Client: How does a small protein hold on to a site where hydrocarbon side chains lie among both positive and negative charges? My target is the KaiB 1 protein from Methylobacteriaceae, and my starting design is a helical minibinder.

Target sequence: MSGGIAPSGAQDRYSLRLFVAGTAPRSLRAVEFLRRVCETHIPNRYELEIVDIYQQPDLAERDGILAAPTLLKVAPLPERRISGDLLDEDRLLRVLEIDPAMEAR

Starting binder: SKREKLKKLLLKIEKEYIEKKKEKIEKASGKNKKKLEKELKEGEEFFKEFKKVFDESDLLETKLEILAIAIFNFGENKEENKKELEERKEEVKN

Predicted structure:
Amino acid sequence: MSGGIAPSGAQDRYSLRLFVAGTAPRSLRAVEFLRRVCETHIPNRYELEIVDIYQQPDLAERDGILAAPTLLKVAPLPERRISGDLLDEDRLLRVLEIDPAMEAR
Amino acid sequence: SKREKLKKLLLKIEKEYIEKKKEKIEKASGKNKKKLEKELKEGEEFFKEFKKVFDESDLLETKLEILAIAIFNFGENKEENKKELEERKEEVKN
């Protein structure tokens, strides 16, 4: 058959984890902001898991999370992390490696 | 509506927290009472922020995530509120 290279319909899917400290106002704003950025730029191309480090400390420990909020891009590789001010759309797009030219298509 | 049910749950969680805290304050005295009053003020400020983020978002999934955080951190009736949240999650999926 054709294409031994890649299955048809393959798109980069983003696997994201946002670690939050549930009581922190910045964490709450990061949840809303990140989901909005993803819906704007990569609709239907992402899976976002919100991990409250107080509810699931084992997951935070497993991923070596030392601060909240922290965004972890698990896929596509390479893995990327960003902590601190997550309310910066341009910074998020750079860390997530979202190409504006691709979203324009 | 689904949005209204989620807001009602958030307000319920807030109300239960505040009422229980005030009840404890009425029974307390001295240093413990002042500690509880400080905690109440901090909680009120926190719920103000929760509601603000909640109202600013049109995304039902964000509202569900905020509710989960609120239930875990402030829920007085956690098992009851978790059950209701799961019912709302199923409604959002359908």

Consultant: It has to cover nonpolar surface while leaving each charge a partner or access to water. All structures and outcomes here are computed, and none is measured.

Client: With the starting design as the baseline, what does V to F at position 53 do?

Consultant: It is predicted to weaken binding. V53, on the binder's second helix, rests against the target's L28, R29 and E32. With phenylalanine, the model finds no reliable placement for the binder. The ring is probably too bulky for a space that suits valine.

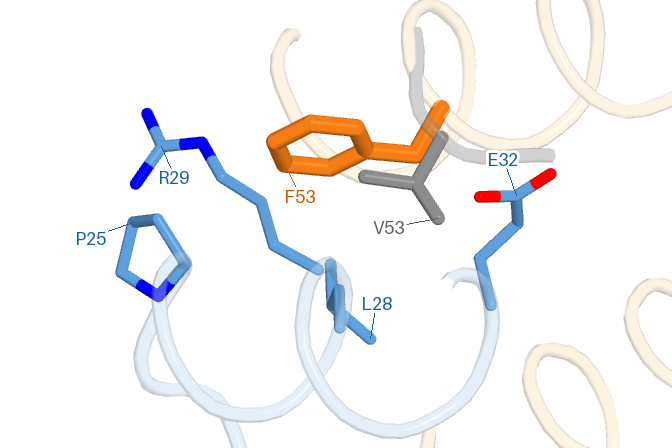
V to F at binder position 53, with the old side chain gray, the new one orange, and target P25, L28, R29 and E32 blue. Each close-up shows one of several predicted models, with close polar atoms joined by dashes; the text goes by what most predictions agree on, which may be fewer bonds.

Client: And F to W at position 72?

Consultant: That is predicted to be tolerated, and the baseline stays. On the third helix, F72 touches target Y54 and Q55. Tryptophan meets D52 and Q55 instead, while binder I69 loses touch with target G22. The larger ring seems to trade contacts without net benefit.

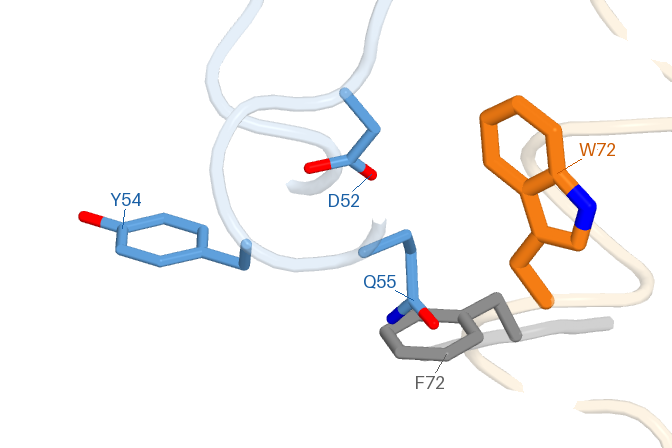
F to W at position 72, beside target D52, Y54 and Q55.

Client: What about E to D at position 65?

Consultant: Predicted affinity rises, and this candidate becomes the baseline. Either acid on the third helix forms a salt bridge with target R35 and touches V31 and I50. Elsewhere, binder N73 gains contact with target G22. Aspartate is one methylene shorter, so it may let the helix settle closer while keeping the charge pair.

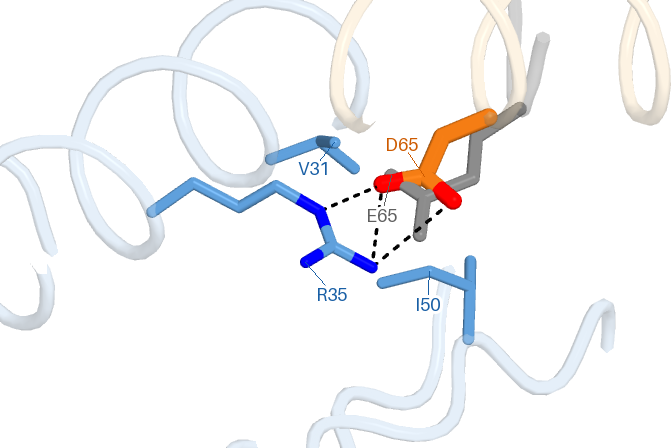
E to D at position 65, with target V31, R35 and I50.

Client: How does T to D at position 62 fare?

Consultant: It is predicted to be severely damaging. T62, early in the third helix, lies against target E32, and with aspartate no dependable complex emerges. Repulsion between neighboring carboxylates is a likely cause.

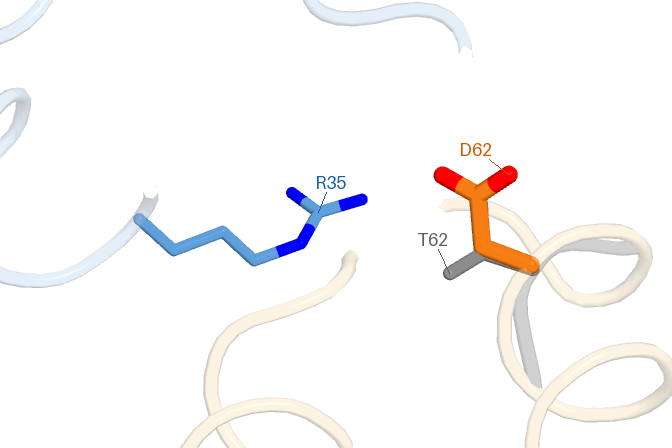
T to D at position 62 near target R35, with the old binder laid onto the new pose.

Client: And I to R at position 69?

Consultant: Predicted affinity falls sharply. In the starting design, I69 on the third helix covers target G22 and L28. With arginine, the binder's placement becomes uncertain. Glycine lets a partner come close to the backbone, and such a spot presumably has little room or water for a long, charged side chain.

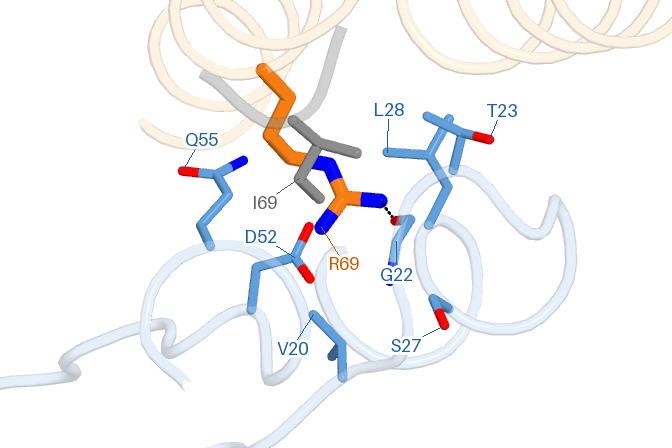
I to R at position 69, among target residues including V20, G22, L28 and D52.

Client: What happens with E to Y at position 49?

Consultant: That candidate is far less likely to bind, by the model. E49, on the second helix, touches target P25 and forms a salt bridge with R29. Tyrosine yields no trustworthy arrangement. Losing the charge pair may explain this, though the ring's bulk could also contribute.

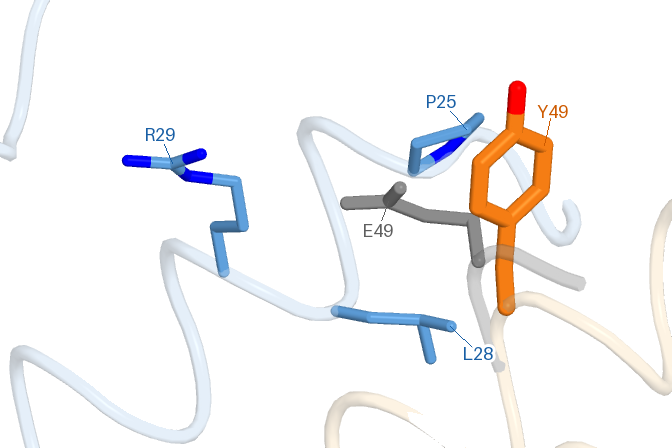
E to Y at position 49, with target P25, L28 and R29.

Client: And L to Y at position 59?

Consultant: This edit is computed to be favorable, and it joins D65 in the baseline. Position 59 lies in the loop between the second and third helices, where either residue meets target R35, R36 and E39. Since the partners are unchanged, the reason is an inference: a flat ring with a hydroxyl may suit arginines and a partly wet surface better than leucine does.

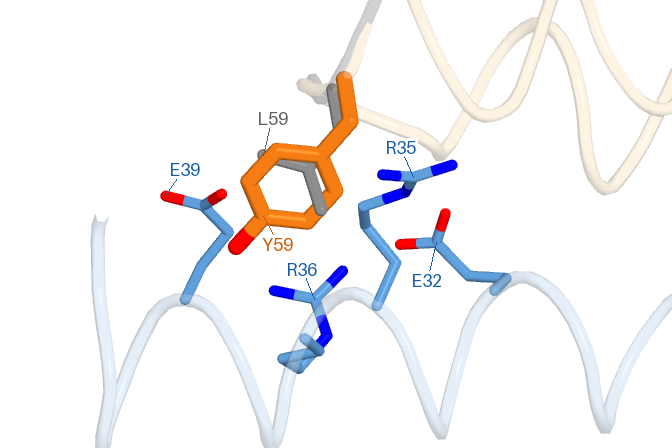
L to Y at position 59, beside target E32, R35, R36 and E39.

Client: What does F to S at position 72 do?

Consultant: Predicted affinity holds about level, so the baseline keeps phenylalanine. Serine retains the contact with target Q55 and gives up Y54. The contact between the aromatic side chains apparently adds little.

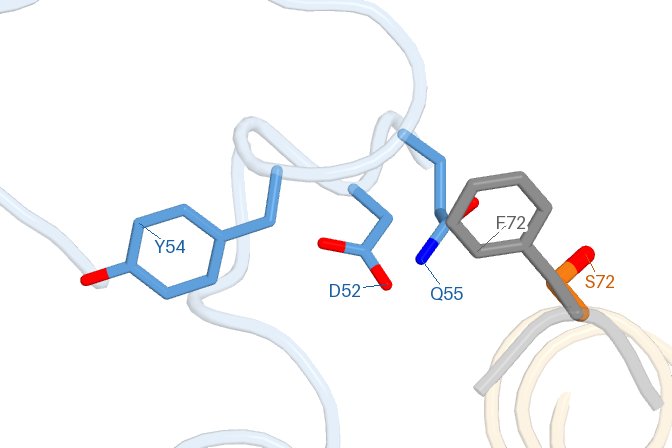
F to S at position 72, with target D52, Y54 and Q55.

Client: How about I to V at position 69?

Consultant: It is predicted to weaken binding. Both residues touch target G22, so the contacts alone do not explain it. Valine has one carbon fewer and may fill the space less snugly.

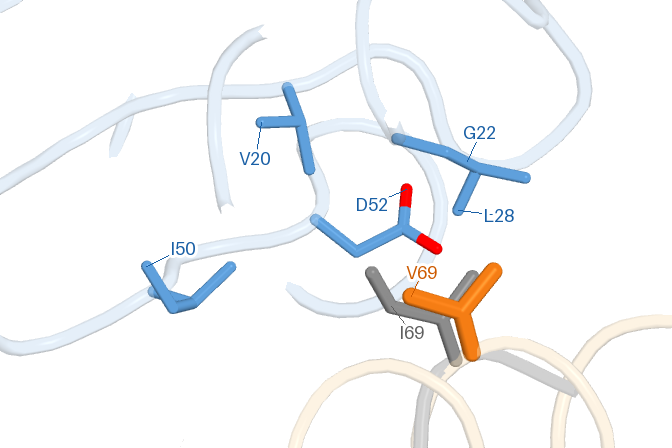
I to V at position 69, near target V20, G22, L28, I50 and D52.

Client: And N to E at position 73?

Consultant: That is computed to be unfavorable. N73, on the third helix, touches target T23 and hydrogen-bonds to D52. Glutamate keeps T23 and reaches Y54, but replaces a hydrogen-bond donor with a negative charge beside D52. This seems to outweigh gains at target R29, which picks up a contact from binder V53 and a salt bridge from binder E56.

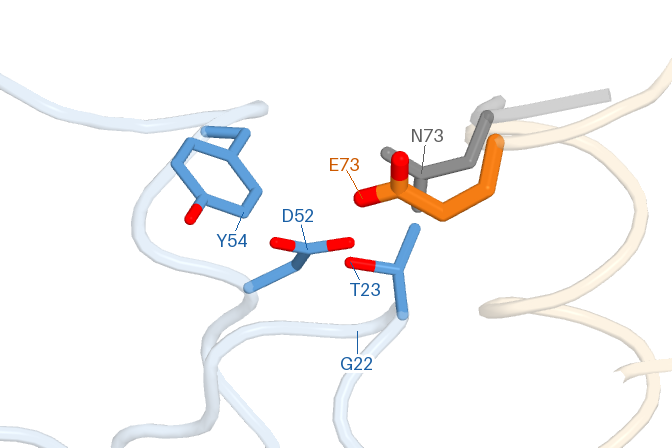
N to E at position 73, with target G22, T23, D52 and Y54.

Client: What about T to A at position 62?

Consultant: Predicted affinity falls. Alanine still touches target E32 and also meets R35. However, binder Y59 loses target R35, binder F72 loses target Y54, and binder E61 comes near the like-charged target E39. Threonine's extra bulk may help set how the whole helix sits.

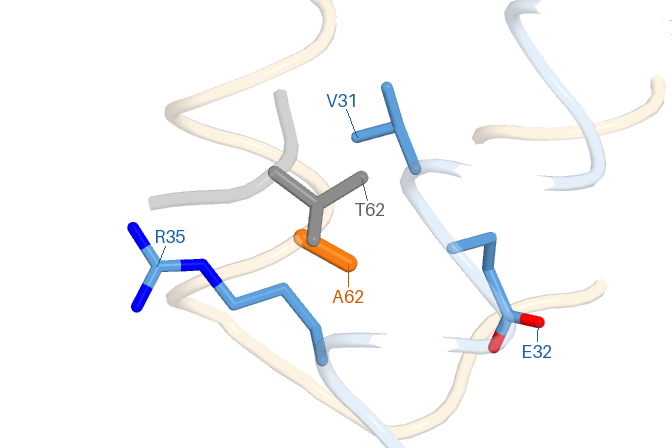
T to A at position 62, beside target V31, E32 and R35.

Client: And T to N at position 62?

Consultant: This candidate is less likely to bind, by the model. Asparagine leaves target E32 to touch and hydrogen-bond with R35, and binder V53 loses E32 as well. A new hydrogen bond need not repay lost packing. Together with aspartate and alanine, this suggests that threonine's compact, branched, neutral side chain fits best.

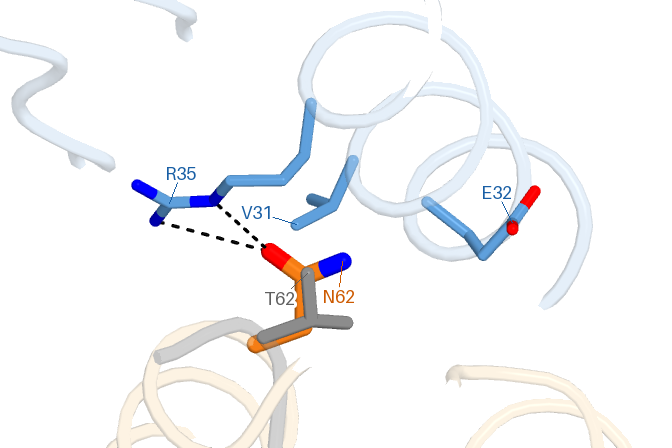
T to N at position 62, with target V31, E32 and R35.

Client: How does I to N at position 69 fare?

Consultant: It is predicted to be highly damaging. Where isoleucine lies against target G22, asparagine leaves the model without a convincing complex. Burying an amide without hydrogen-bond partners is costly, which could explain why it fares worse than the nonpolar valine.

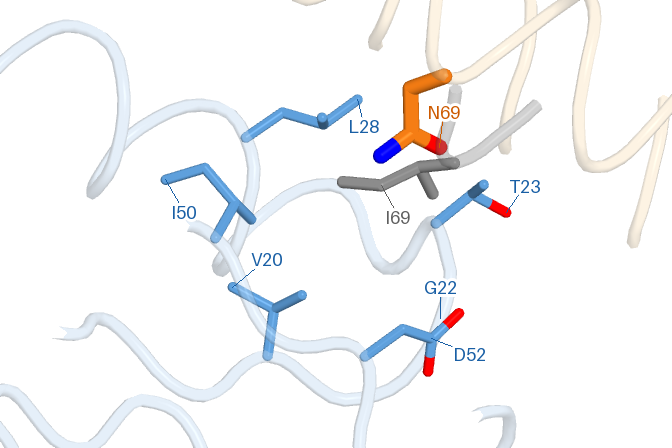
I to N at position 69, among target residues including V20, G22, L28 and I50.

Client: What does F to A at position 50 do?

Consultant: It is predicted to strengthen binding, and the baseline now carries A50 with Y59 and D65. F50, on the second helix, presses against target L28, whereas alanine only grazes it. Meanwhile, binder E56 gains a salt bridge with target R29. Removing the ring may relieve crowding and let the helix sit more comfortably.

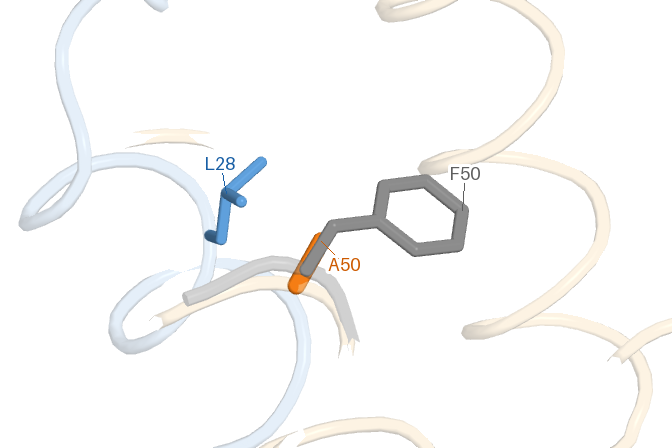
F to A at position 50, beside target L28.

Client: And F to L at position 72?

Consultant: The edit is computed to be neutral and is not carried forward. Leucine keeps target Q55 and loses Y54. Binder D65 gains contact with target V31, binder I69 with target I50, and binder N73 hydrogen-bonds to target Q55, all without a clear net effect.

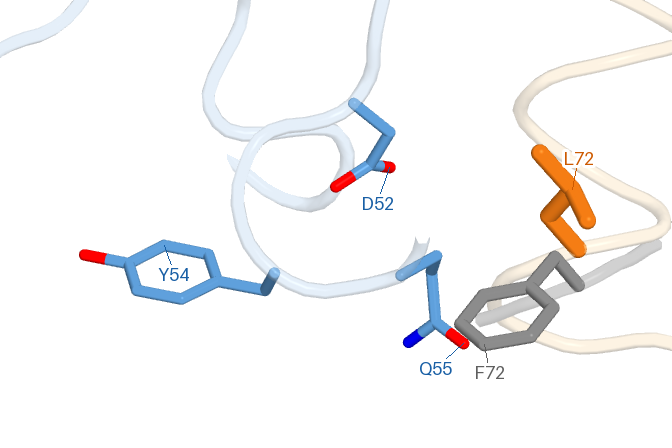
F to L at position 72, near target D52, Y54 and Q55.

Client: What about F to Y at position 46?

Consultant: It is predicted to be tolerated, leaving the baseline as it is. F46, on the second helix, covers target T23 and L28. Tyrosine keeps both, reaches A24 and P25, and hydrogen-bonds to the backbone of G22. That bond may merely repay the cost of taking the hydroxyl out of water.

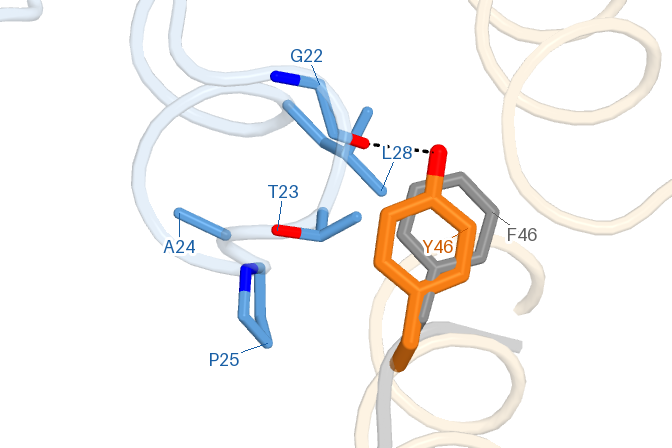
F to Y at position 46, with target G22, T23, A24, P25 and L28.

Client: How about E to N at position 45?

Consultant: Predicted affinity is essentially unchanged, so E45 stays. Either residue, on the second helix, only brushes target P25, and the negative charge appears to contribute little there.

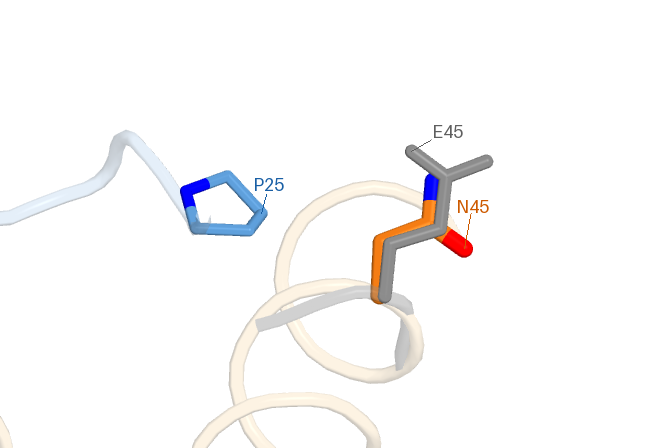
E to N at position 45, beside target P25.

Client: And E to R at position 45?

Consultant: That is also predicted to be tolerated, and the baseline stands. Arginine, like glutamate, scarcely reaches target P25. Such indifference to reversing the charge suggests a position at the rim, facing mostly solvent.

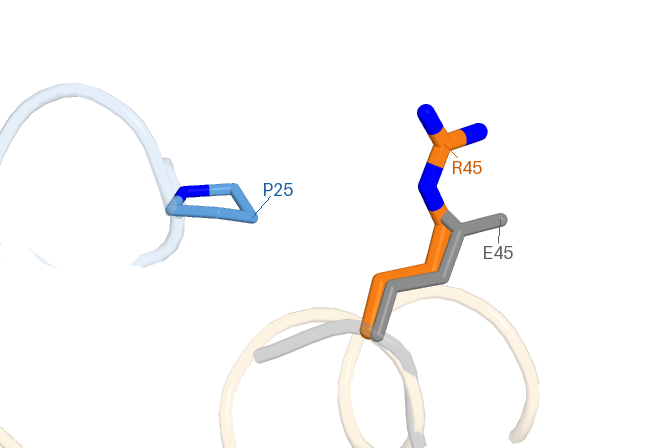
E to R at position 45, beside target P25.

Client: Which candidate is best overall?

Consultant: The one combining F to A at position 50, L to Y at position 59 and E to D at position 65. By the model, it is far more likely to bind than the start, and its interface is predicted with confidence.

Final binder: SKREKLKKLLLKIEKEYIEKKKEKIEKASGKNKKKLEKELKEGEEFFKEAKKVFDESDYLETKLDILAIAIFNFGENKEENKKELEERKEEVKN

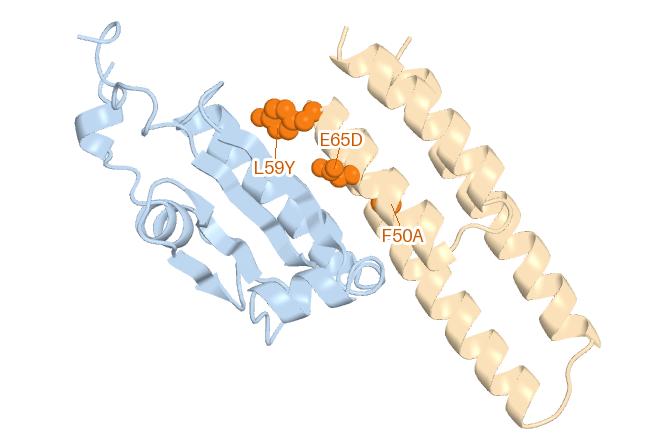
The whole final complex, with the target pale blue, the binder pale orange, and side chains that differ from the start as orange spheres.

Client: So what does this target want from a binder?

Consultant: The predictions favor nonpolar side chains of carefully matched size around target G22, T23 and L28. On the binder, that means an aromatic ring at 46, valine at 53 and isoleucine at 69, with alanine preferred to phenylalanine at 50.

Around these, they favor complementary polar groups: binder E49 and E56 paired with target R29, the short acid D65 with target R35, and the neutral donor N73 with target D52. Threonine at binder position 62 suits target E32, and tyrosine at 59 suits the charged surface of target R35, R36 and E39. Binder positions 45 and 72 accept every alternative tried.

The predictions argue against acids at binder positions 62 and 73, which face target acids, and against trading the glutamate at 49 for tyrosine. They also disfavor a bulky ring at 53, alanine or asparagine at 62, and a smaller, polar or charged side chain at 69.